A glutamate on a loop of the target, a bacterial methyltransferase, stands out at this site: several basic side chains of the starting 90-residue minibinder converge on it. Every structure and effect described here is computed by a predictive model, and none is measured.

Target: MGPCTDELHGRLLRILAESTKAKNVVEIGTGNGYSALWLCLGLKSTGGKLVTHEIDHEQVVLARANFKRAGVENLVTVVEGDAHRTVAQLKEPIDILFMDAEEGNLDYLNQLLPLVRPGGLILADNMRKPKPDPRFIKAITTNPNLETIFLNMQSTGISLTVKKD

Starting binder: MTKEEKEELIKEYIILLRLKKRKKEEIAELLKKLKKTKDEDEKDSIERKIYKKKRRLGRMSGSQEQEFKNFLKNEFSAEELDKILSKYMG

Predicted starting complex, target first:
Amino acid sequence: MGPCTDELHGRLLRILAESTKAKNVVEIGTGNGYSALWLCLGLKSTGGKLVTHEIDHEQVVLARANFKRAGVENLVTVVEGDAHRTVAQLKEPIDILFMDAEEGNLDYLNQLLPLVRPGGLILADNMRKPKPDPRFIKAITTNPNLETIFLNMQSTGISLTVKKD
Amino acid sequence: MTKEEKEELIKEYIILLRLKKRKKEEIAELLKKLKKTKDEDEKDSIERKIYKKKRRLGRMSGSQEQEFKNFLKNEFSAEELDKILSKYMG
């Protein structure tokens, strides 16, 4: 995977945060904070905030440092821990849910879909390469309350889903 | 840069190096597990984990790492840097 893929996905995330006027964004899988930085660029204009979950302590340390260096630490909260547990603490309606964890997209979808507001967006990274979990694909393509498109973008791919109701 | 800012950058770089080493080890273990796995669904799951870990490793080897390296070359000799890294990396 090259820098072109990360930038394309990041620009999409920024565009969606801005255009939907997102106030509450949740990310699963912070990594070093690259995607979160793009989301925060959008959230600067909306006045929204990001809650991002990361299990790996060393990734959390680097991500927080990157957010501080970029001047966005007041827009983003990093929650360290196993996201299966830490997402249980979320109570606010979600405007955008971005799934970029190493595994578990279906579990997180099941846990978080009730919190995604009507008209809210759900995105999942790596929906072209590697082969995505077919159970997750089925979940986002056969639920009548979800409308999904898969964006090739000449990248690893990303799914874009809206929750209708 | 202040002395405190320089020290913080060194700490961040050491954390980056430890994380890179650990991710490489995790990938190696997953590759061993993949060779022993017969179930096709489980193989696909392991391959997704490997791919994602490789993507994250690639991000760490990009411009951020190069910026750290350039800073450290400007502040330390090669011998000083090797001594510092050996101390903290074991």
């Amino acid at each position: 995977m090259g820098p072109c893929t990360d930038e394309l996905h990041g620009r999409l995330l920024r565009i969606l945060a801005e255009s939907t006027k997102a106030k509450n964004v949740v990310e699963i899988g912070t990594g070093n904070g690259y995607s979160a930085l793009w989301l925060c660029l959008g959230l600067k204009s909306t006045g929204g905030k990001l809650v991002t979950h990361e299990i790996d302590h060393e990734q959390v340390v680097l991500a927080r440092a990157n957010f501080k260096r970029a001047g966005v630490e007041n827009l983003v909260t990093v929650v360290e821990g196993d996201a299966h547990r830490t997402v249980a603490q979320l109570k606010e309606p979600i405007d955008i849910l971005f799934m970029d964890a190493e595994e578990g997209n279906l579990d997180y979808l099941n846990q978080l879909l009730p919190l995604v507001r009507p008209g809210g967006l759900i995105l999942a990274d790596n929906m072209r390469k590697p082969k995505p979990d077919p159970r997750f694909i089925k979940a986002i393509t056969t639920n009548p309350n979800l409308e999904t498109i898969f964006l090739n973008m000449q990248s690893t791919g990303i799914s874009l889903t809206v929750k209708k109701d | 840069m202040t002395k405190e800012e320089k020290e913080e950058l060194i700490k961040e770089y050491i954390i980056l190096l430890r994380l890179k080493k650990r991710k490489k080890e995790e990938i190696a273990e997953l590759l061993k597990k993949l060779k022993k796995t017969k179930d096709e669904d489980e193989k696909d799951s392991i391959e997704r984990k490997i791919y994602k870990k490789k993507r994250r490793l690639g991000r760490m080897s990009g411009s951020q790492e190069q910026e750290f390296k350039n800073f450290l070359k400007n502040e330390f000799s090669a011998e000083e840097l090797d001594k510092i890294l050996s101390k903290y990396m074991g």

That glutamate is the target's Glu102. Each step mutates the incumbent, the best binder so far, and is compared with it.

## Step 1: R22V

Q: Is the R22V variant predicted to bind more strongly than the incumbent?

A: No, more weakly. The binder's Arg22, in helix 1, forms salt bridges with the target's Asp56 and Glu58. Valine cannot, and in a different pose it meets the target's Asn32, Tyr34 and Asn66.

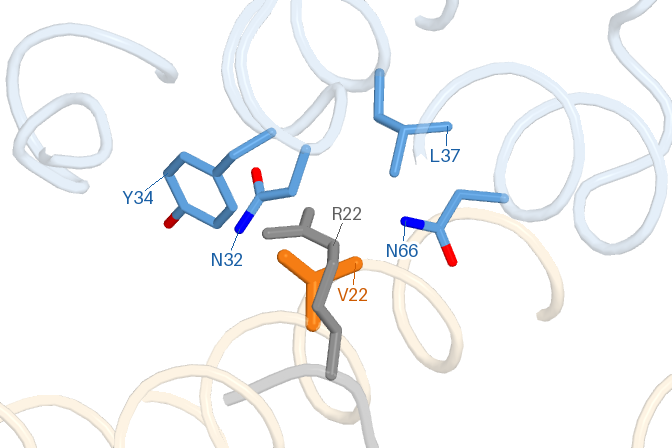
R22V near the target's Asn32, Tyr34 and Asn66, with the old binder laid onto the new pose (old side chain gray, new orange, target blue). These views use one predicted model apiece and draw its polar contacts as dashes; the text goes by what most predictions agree on, which may be fewer bonds.

## Step 2: E12D

Q: Does E12D raise, lower or preserve predicted binding?

A: It preserves it. The shorter acid, in helix 1, gives up contact with the target's Ala65 but keeps the salt bridge to Arg69, suggesting that charge matters more than reach.

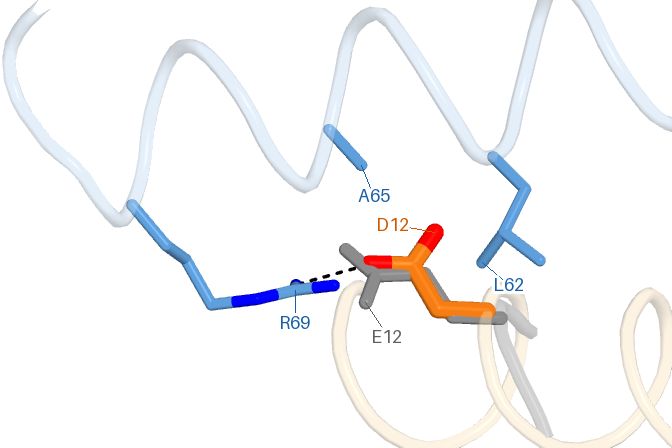
E12D with the target's Leu62, Ala65 and Arg69.

## Step 3: R18Y and R48M

Q: In the model, do R18Y and R48M together improve binding, or are they a liability?

A: They are a severe liability, leaving no reliable pose. The binder's Arg18 pairs with the target's Glu58, while Arg48, in helix 2, lies along the target's Pro130 to Asp133 and hydrogen-bonds to Lys131's backbone. Both charges go at once, so neither mutation can be singled out.

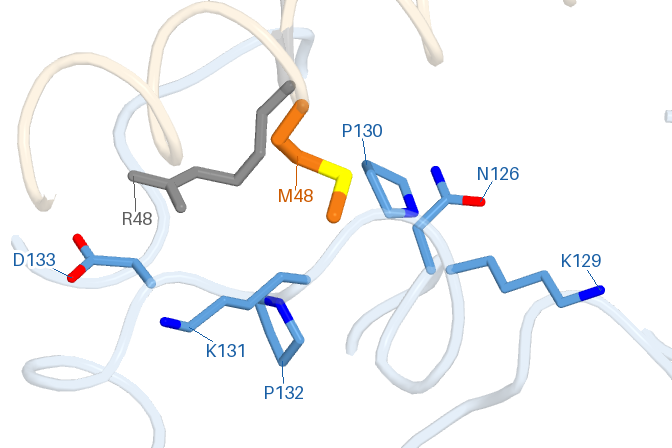
R48M laid onto the earlier pose, beside the target's Pro130, Lys131, Pro132 and Asp133.

## Step 4: D44E

Q: Would D44E be expected to mature affinity?

A: No, predicted affinity stays flat. The longer acid, in helix 2, keeps the salt bridge to the target's Lys131 and also rests against it. Either length appears to serve.

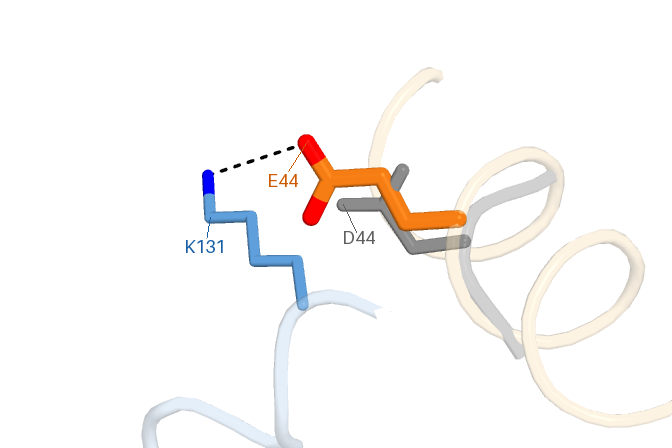
D44E with the target's Lys131.

## Step 5: R22F

Q: Is the R22F variant a stronger predicted binder than the incumbent?

A: No, far weaker, and the model cannot place it with confidence. A bulky, nonpolar ring plausibly suits the target's acidic Asp56 and Glu58 much less well than arginine does.

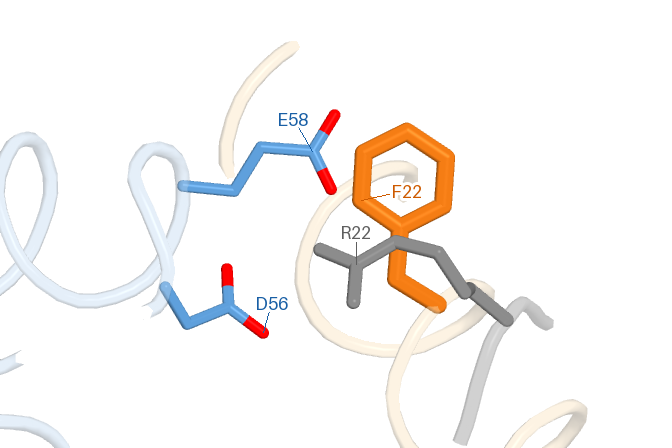
R22F laid onto the earlier pose, near the target's Asp56 and Glu58.

## Step 6: I15F and K52P

Q: Do I15F and K52P together raise, lower or preserve modelled binding?

A: They preserve it. In helix 1, Phe15 covers the same target residues as isoleucine: Glu58, Val61 and Leu62. In helix 2, Pro52 keeps lysine's contact with the target's Glu102 but loses Asn126. Proline usually strains a helix, yet the pair shows no net cost.

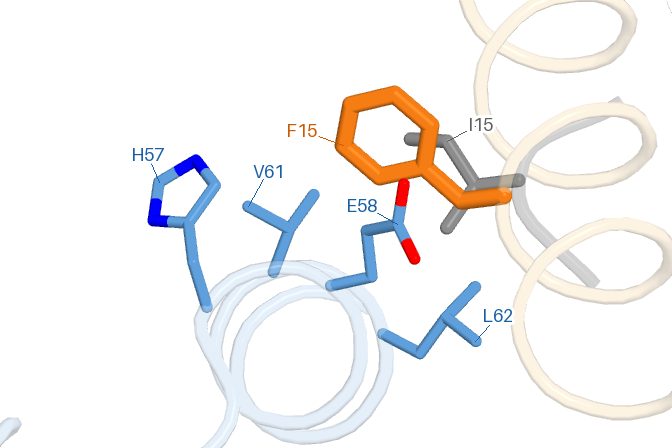
I15F with the target's Glu58, Val61 and Leu62.

## Step 7: Y51S

Q: Is Y51S predicted to improve binding, or to be a liability?

A: Neither; it is neutral. The binder's Tyr51, in helix 2, lies against the target's Lys129, Pro130 and Thr156, whereas serine reaches only Pro130. The ring seems dispensable, though a new salt bridge from the binder's Arg59 to the target's Asp100 may compensate.

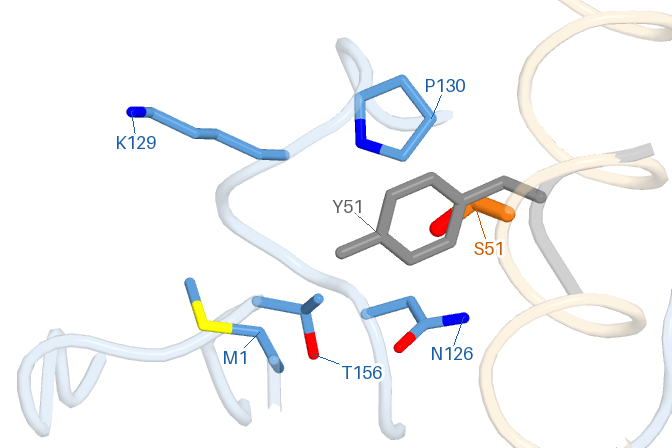
Y51S with the target's Lys129, Pro130 and Thr156.

## Step 8: L9Y

Q: Would the model count L9Y as affinity-maturing?

A: No, affinity stays level. Leucine and tyrosine alike only graze the target's Arg69 from this peripheral position in helix 1.

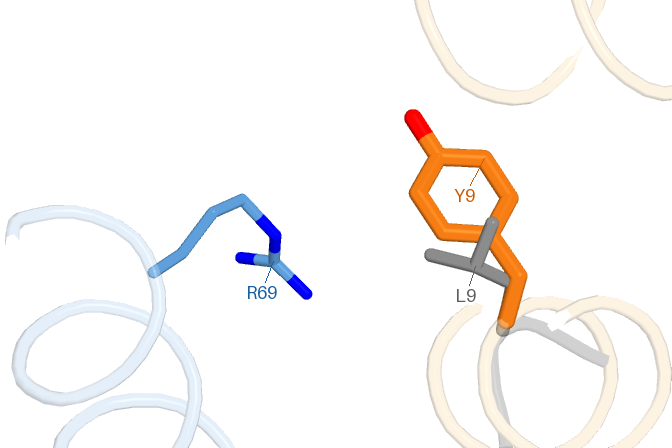
L9Y with the target's Arg69.

## Step 9: R48I and R55M

Q: Is the variant with R48I and R55M predicted to outbind the incumbent?

A: No, they are equivalent. Of Arg48's target contacts, isoleucine retains only Pro130. Met55, in helix 2, forfeits salt bridges to the target's Asp6 and Asp125 and hydrogen bonds to Asn126 and Thr156. The binder's Lys52 gains a hydrogen bond to the target's Glu102 backbone, but the contacts do not really explain why such losses are tolerated.

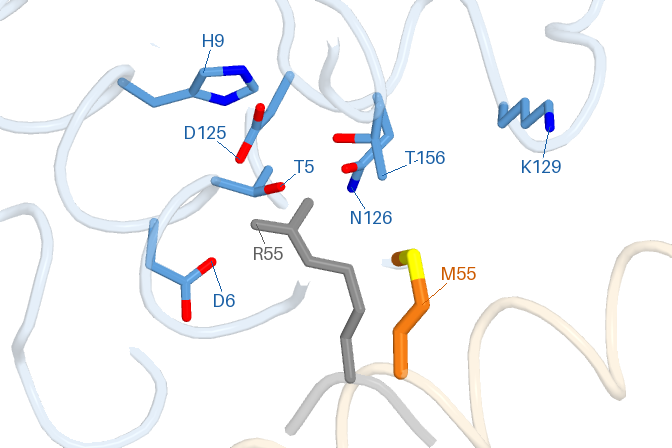
R55M with the target's Asp6, Asp125, Asn126 and Thr156.

## Step 10: K52R

Q: Does K52R raise, lower or preserve computed binding?

A: It preserves it. Arginine stays against the target's Glu102 and Asn126 and adds a hydrogen bond to Ala101's backbone. Exchanging one long cation for another apparently changes little.

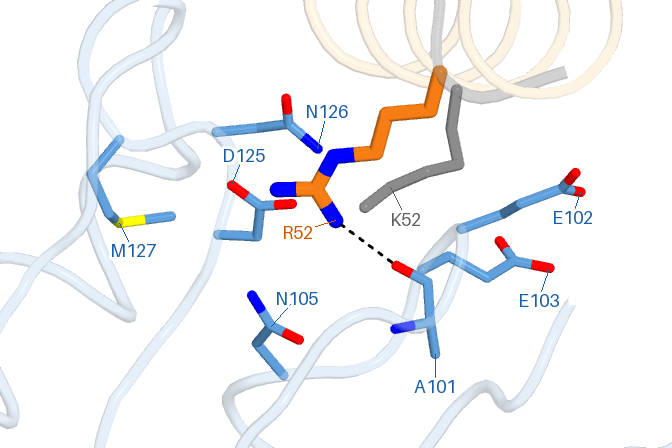
K52R with the target's Ala101, Glu102 and Asn126.

## Step 11: L31K and K32E

Q: Do L31K and K32E help predicted binding, or hurt it?

A: Neither. These helix 1 positions have no lasting contact with the target before or after, which probably explains the indifference.

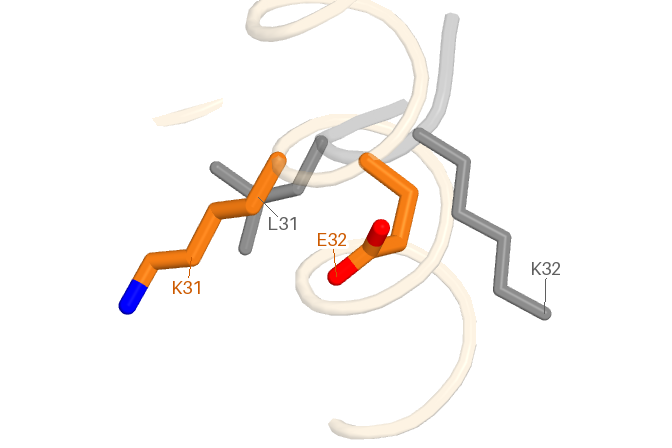
L31K and K32E, with no target residue close enough to draw.

## Step 12: R22H

Q: Is R22H expected to be an affinity-maturing change?

A: No, modelled affinity holds steady. Histidine loses the salt bridges to the target's Asp56 and Glu58 and finds no consistent partner. Those bridges therefore look optional, and the costs of valine and phenylalanine may owe more to putting a hydrophobic group beside acids.

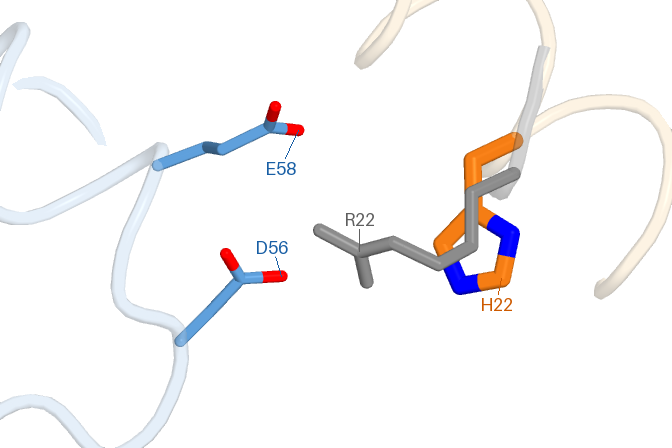
R22H with the target's Asp56 and Glu58.

## Step 13: Y51K

Q: Does the model make the Y51K variant a stronger binder than the incumbent?

A: No, a weaker one. Like serine, lysine keeps only the target's Pro130, so losing the ring is an insufficient explanation. A positive charge near the target's Lys129 may be unwelcome, and the binder's Arg48 also loses contact with Pro130.

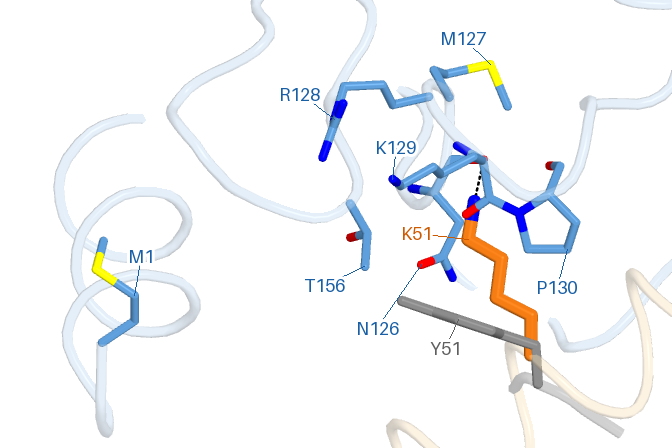
Y51K with the target's Lys129, Pro130 and Thr156.

## Step 14: R22W

Q: Does R22W raise, lower or preserve predicted binding?

A: It lowers it sharply, and no trustworthy pose emerges. Tryptophan echoes phenylalanine: large, mostly nonpolar rings seem ill suited beside the target's Asp56 and Glu58, where the smaller, polar histidine is tolerated.

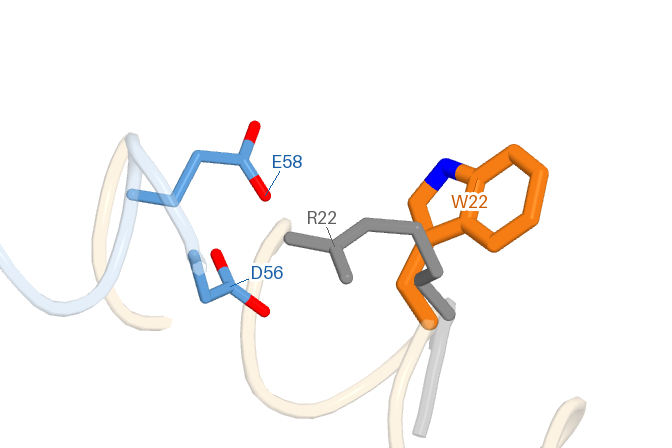
R22W laid onto the earlier pose, near the target's Asp56 and Glu58.

## Step 15: K52Y and R59Y

Q: Are K52Y and R59Y a predicted improvement, or a liability?

A: Neither; the pair is neutral. Tyr52 spreads over the target's Asp100 to Glu102, Asn126 and Pro130, hydrogen-bonding to Asp100 and Asn126. Tyr59, in helix 2, trades arginine's salt bridge with the target's Asp6 for contact with Asn32. A gain and a loss may cancel.

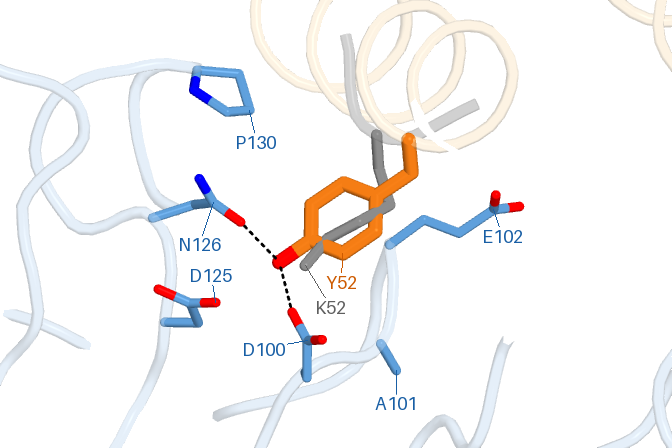
K52Y with the target's Asp100, Glu102, Asn126 and Pro130.

## Step 16: L19A and K52F

Q: Would L19A with K52F be expected to mature affinity?

A: Yes, predicted affinity rises, and this variant becomes the incumbent. In helix 1, Ala19 touches the target's Glu58 where leucine touched Gln59. Phe52 keeps the target's Glu102 and Asn126 and adds Ala101 and Pro130, while the binder's Tyr51 gains a hydrogen bond to Asn126. The ring plausibly fills the space between these loops better than lysine, but neither mutation is tested alone.

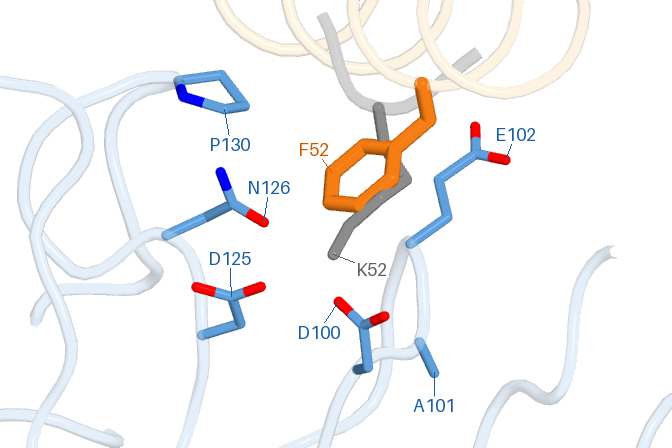
K52F with the target's Ala101, Glu102, Asn126 and Pro130.

## Step 17: F52W and F68R

Q: Is the variant with F52W and F68R a stronger predicted binder than the incumbent?

A: No, weaker. The larger Trp52 loses contact with the target's Ala101. In helix 2, Phe68 rests on the target's Leu62 and Arg69; its replacement hydrogen-bonds to Asn66 but brings a positive charge close to Arg69. Repulsion, a poorer ring fit or both could be responsible.

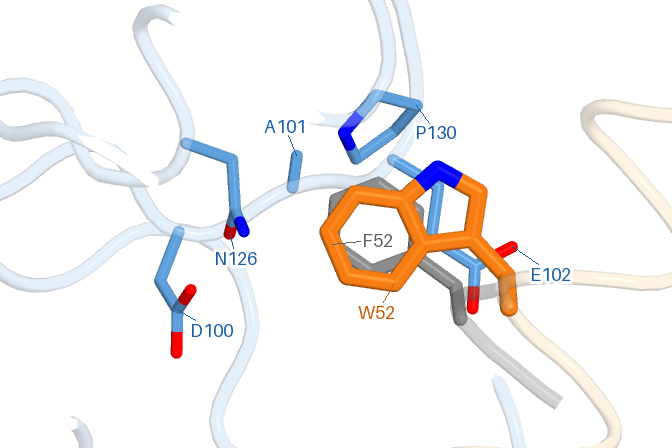
F52W with the target's Ala101, Glu102, Asn126 and Pro130.

## Step 18: F71I

Q: Does F71I raise, lower or preserve modelled binding?

A: It raises it, and the mutation is kept. The binder's Phe71, in helix 2, leans on the target's Arg69, which isoleucine only brushes. The binder's Glu67 now contacts Arg69, perhaps because the smaller side chain makes room, though the contacts do not fully explain the gain.

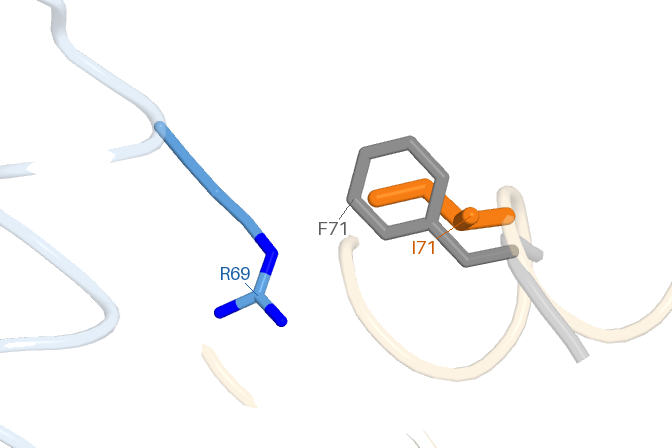
F71I with the target's Arg69.

## What this target wants

The best design carries L19A, K52F and F71I, and is predicted to bind far better than the start, with a confidently modelled interface.

Final binder: MTKEEKEELIKEYIILLRAKKRKKEEIAELLKKLKKTKDEDEKDSIERKIYFKKRRLGRMSGSQEQEFKNILKNEFSAEELDKILSKYMG

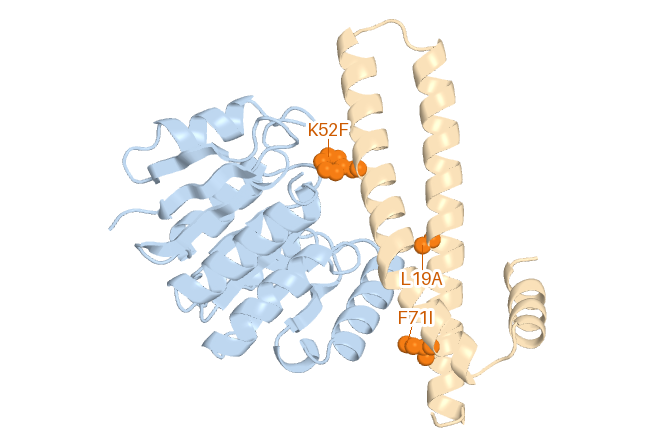
The final complex, target pale blue and binder pale orange, with side chains that differ from the start as orange spheres.

The predictions favor nonpolar contact in two areas. The binder's Ile15, Leu16 and Met60 gather around the target's Leu62, while Phe52, introduced alongside the small Ala19, sits among the target's Glu102, Asn126 and Pro130. At binder position 71, isoleucine is preferred to phenylalanine.

Complementary charges surround these areas. An acid of either length at binder position 12 pairs with the target's Arg69. The binder's Arg22, Lys23, Arg55, Arg56 and Arg59 face the target's acids, and Arg48 and Tyr51 hydrogen-bond to its loops, although several of these contacts appear expendable.

The predictions favor keeping binder position 22 basic or polar, avoiding valine and especially phenylalanine or tryptophan. They also argue against lysine at 51, and against combining R18Y with R48M or F52W with F68R.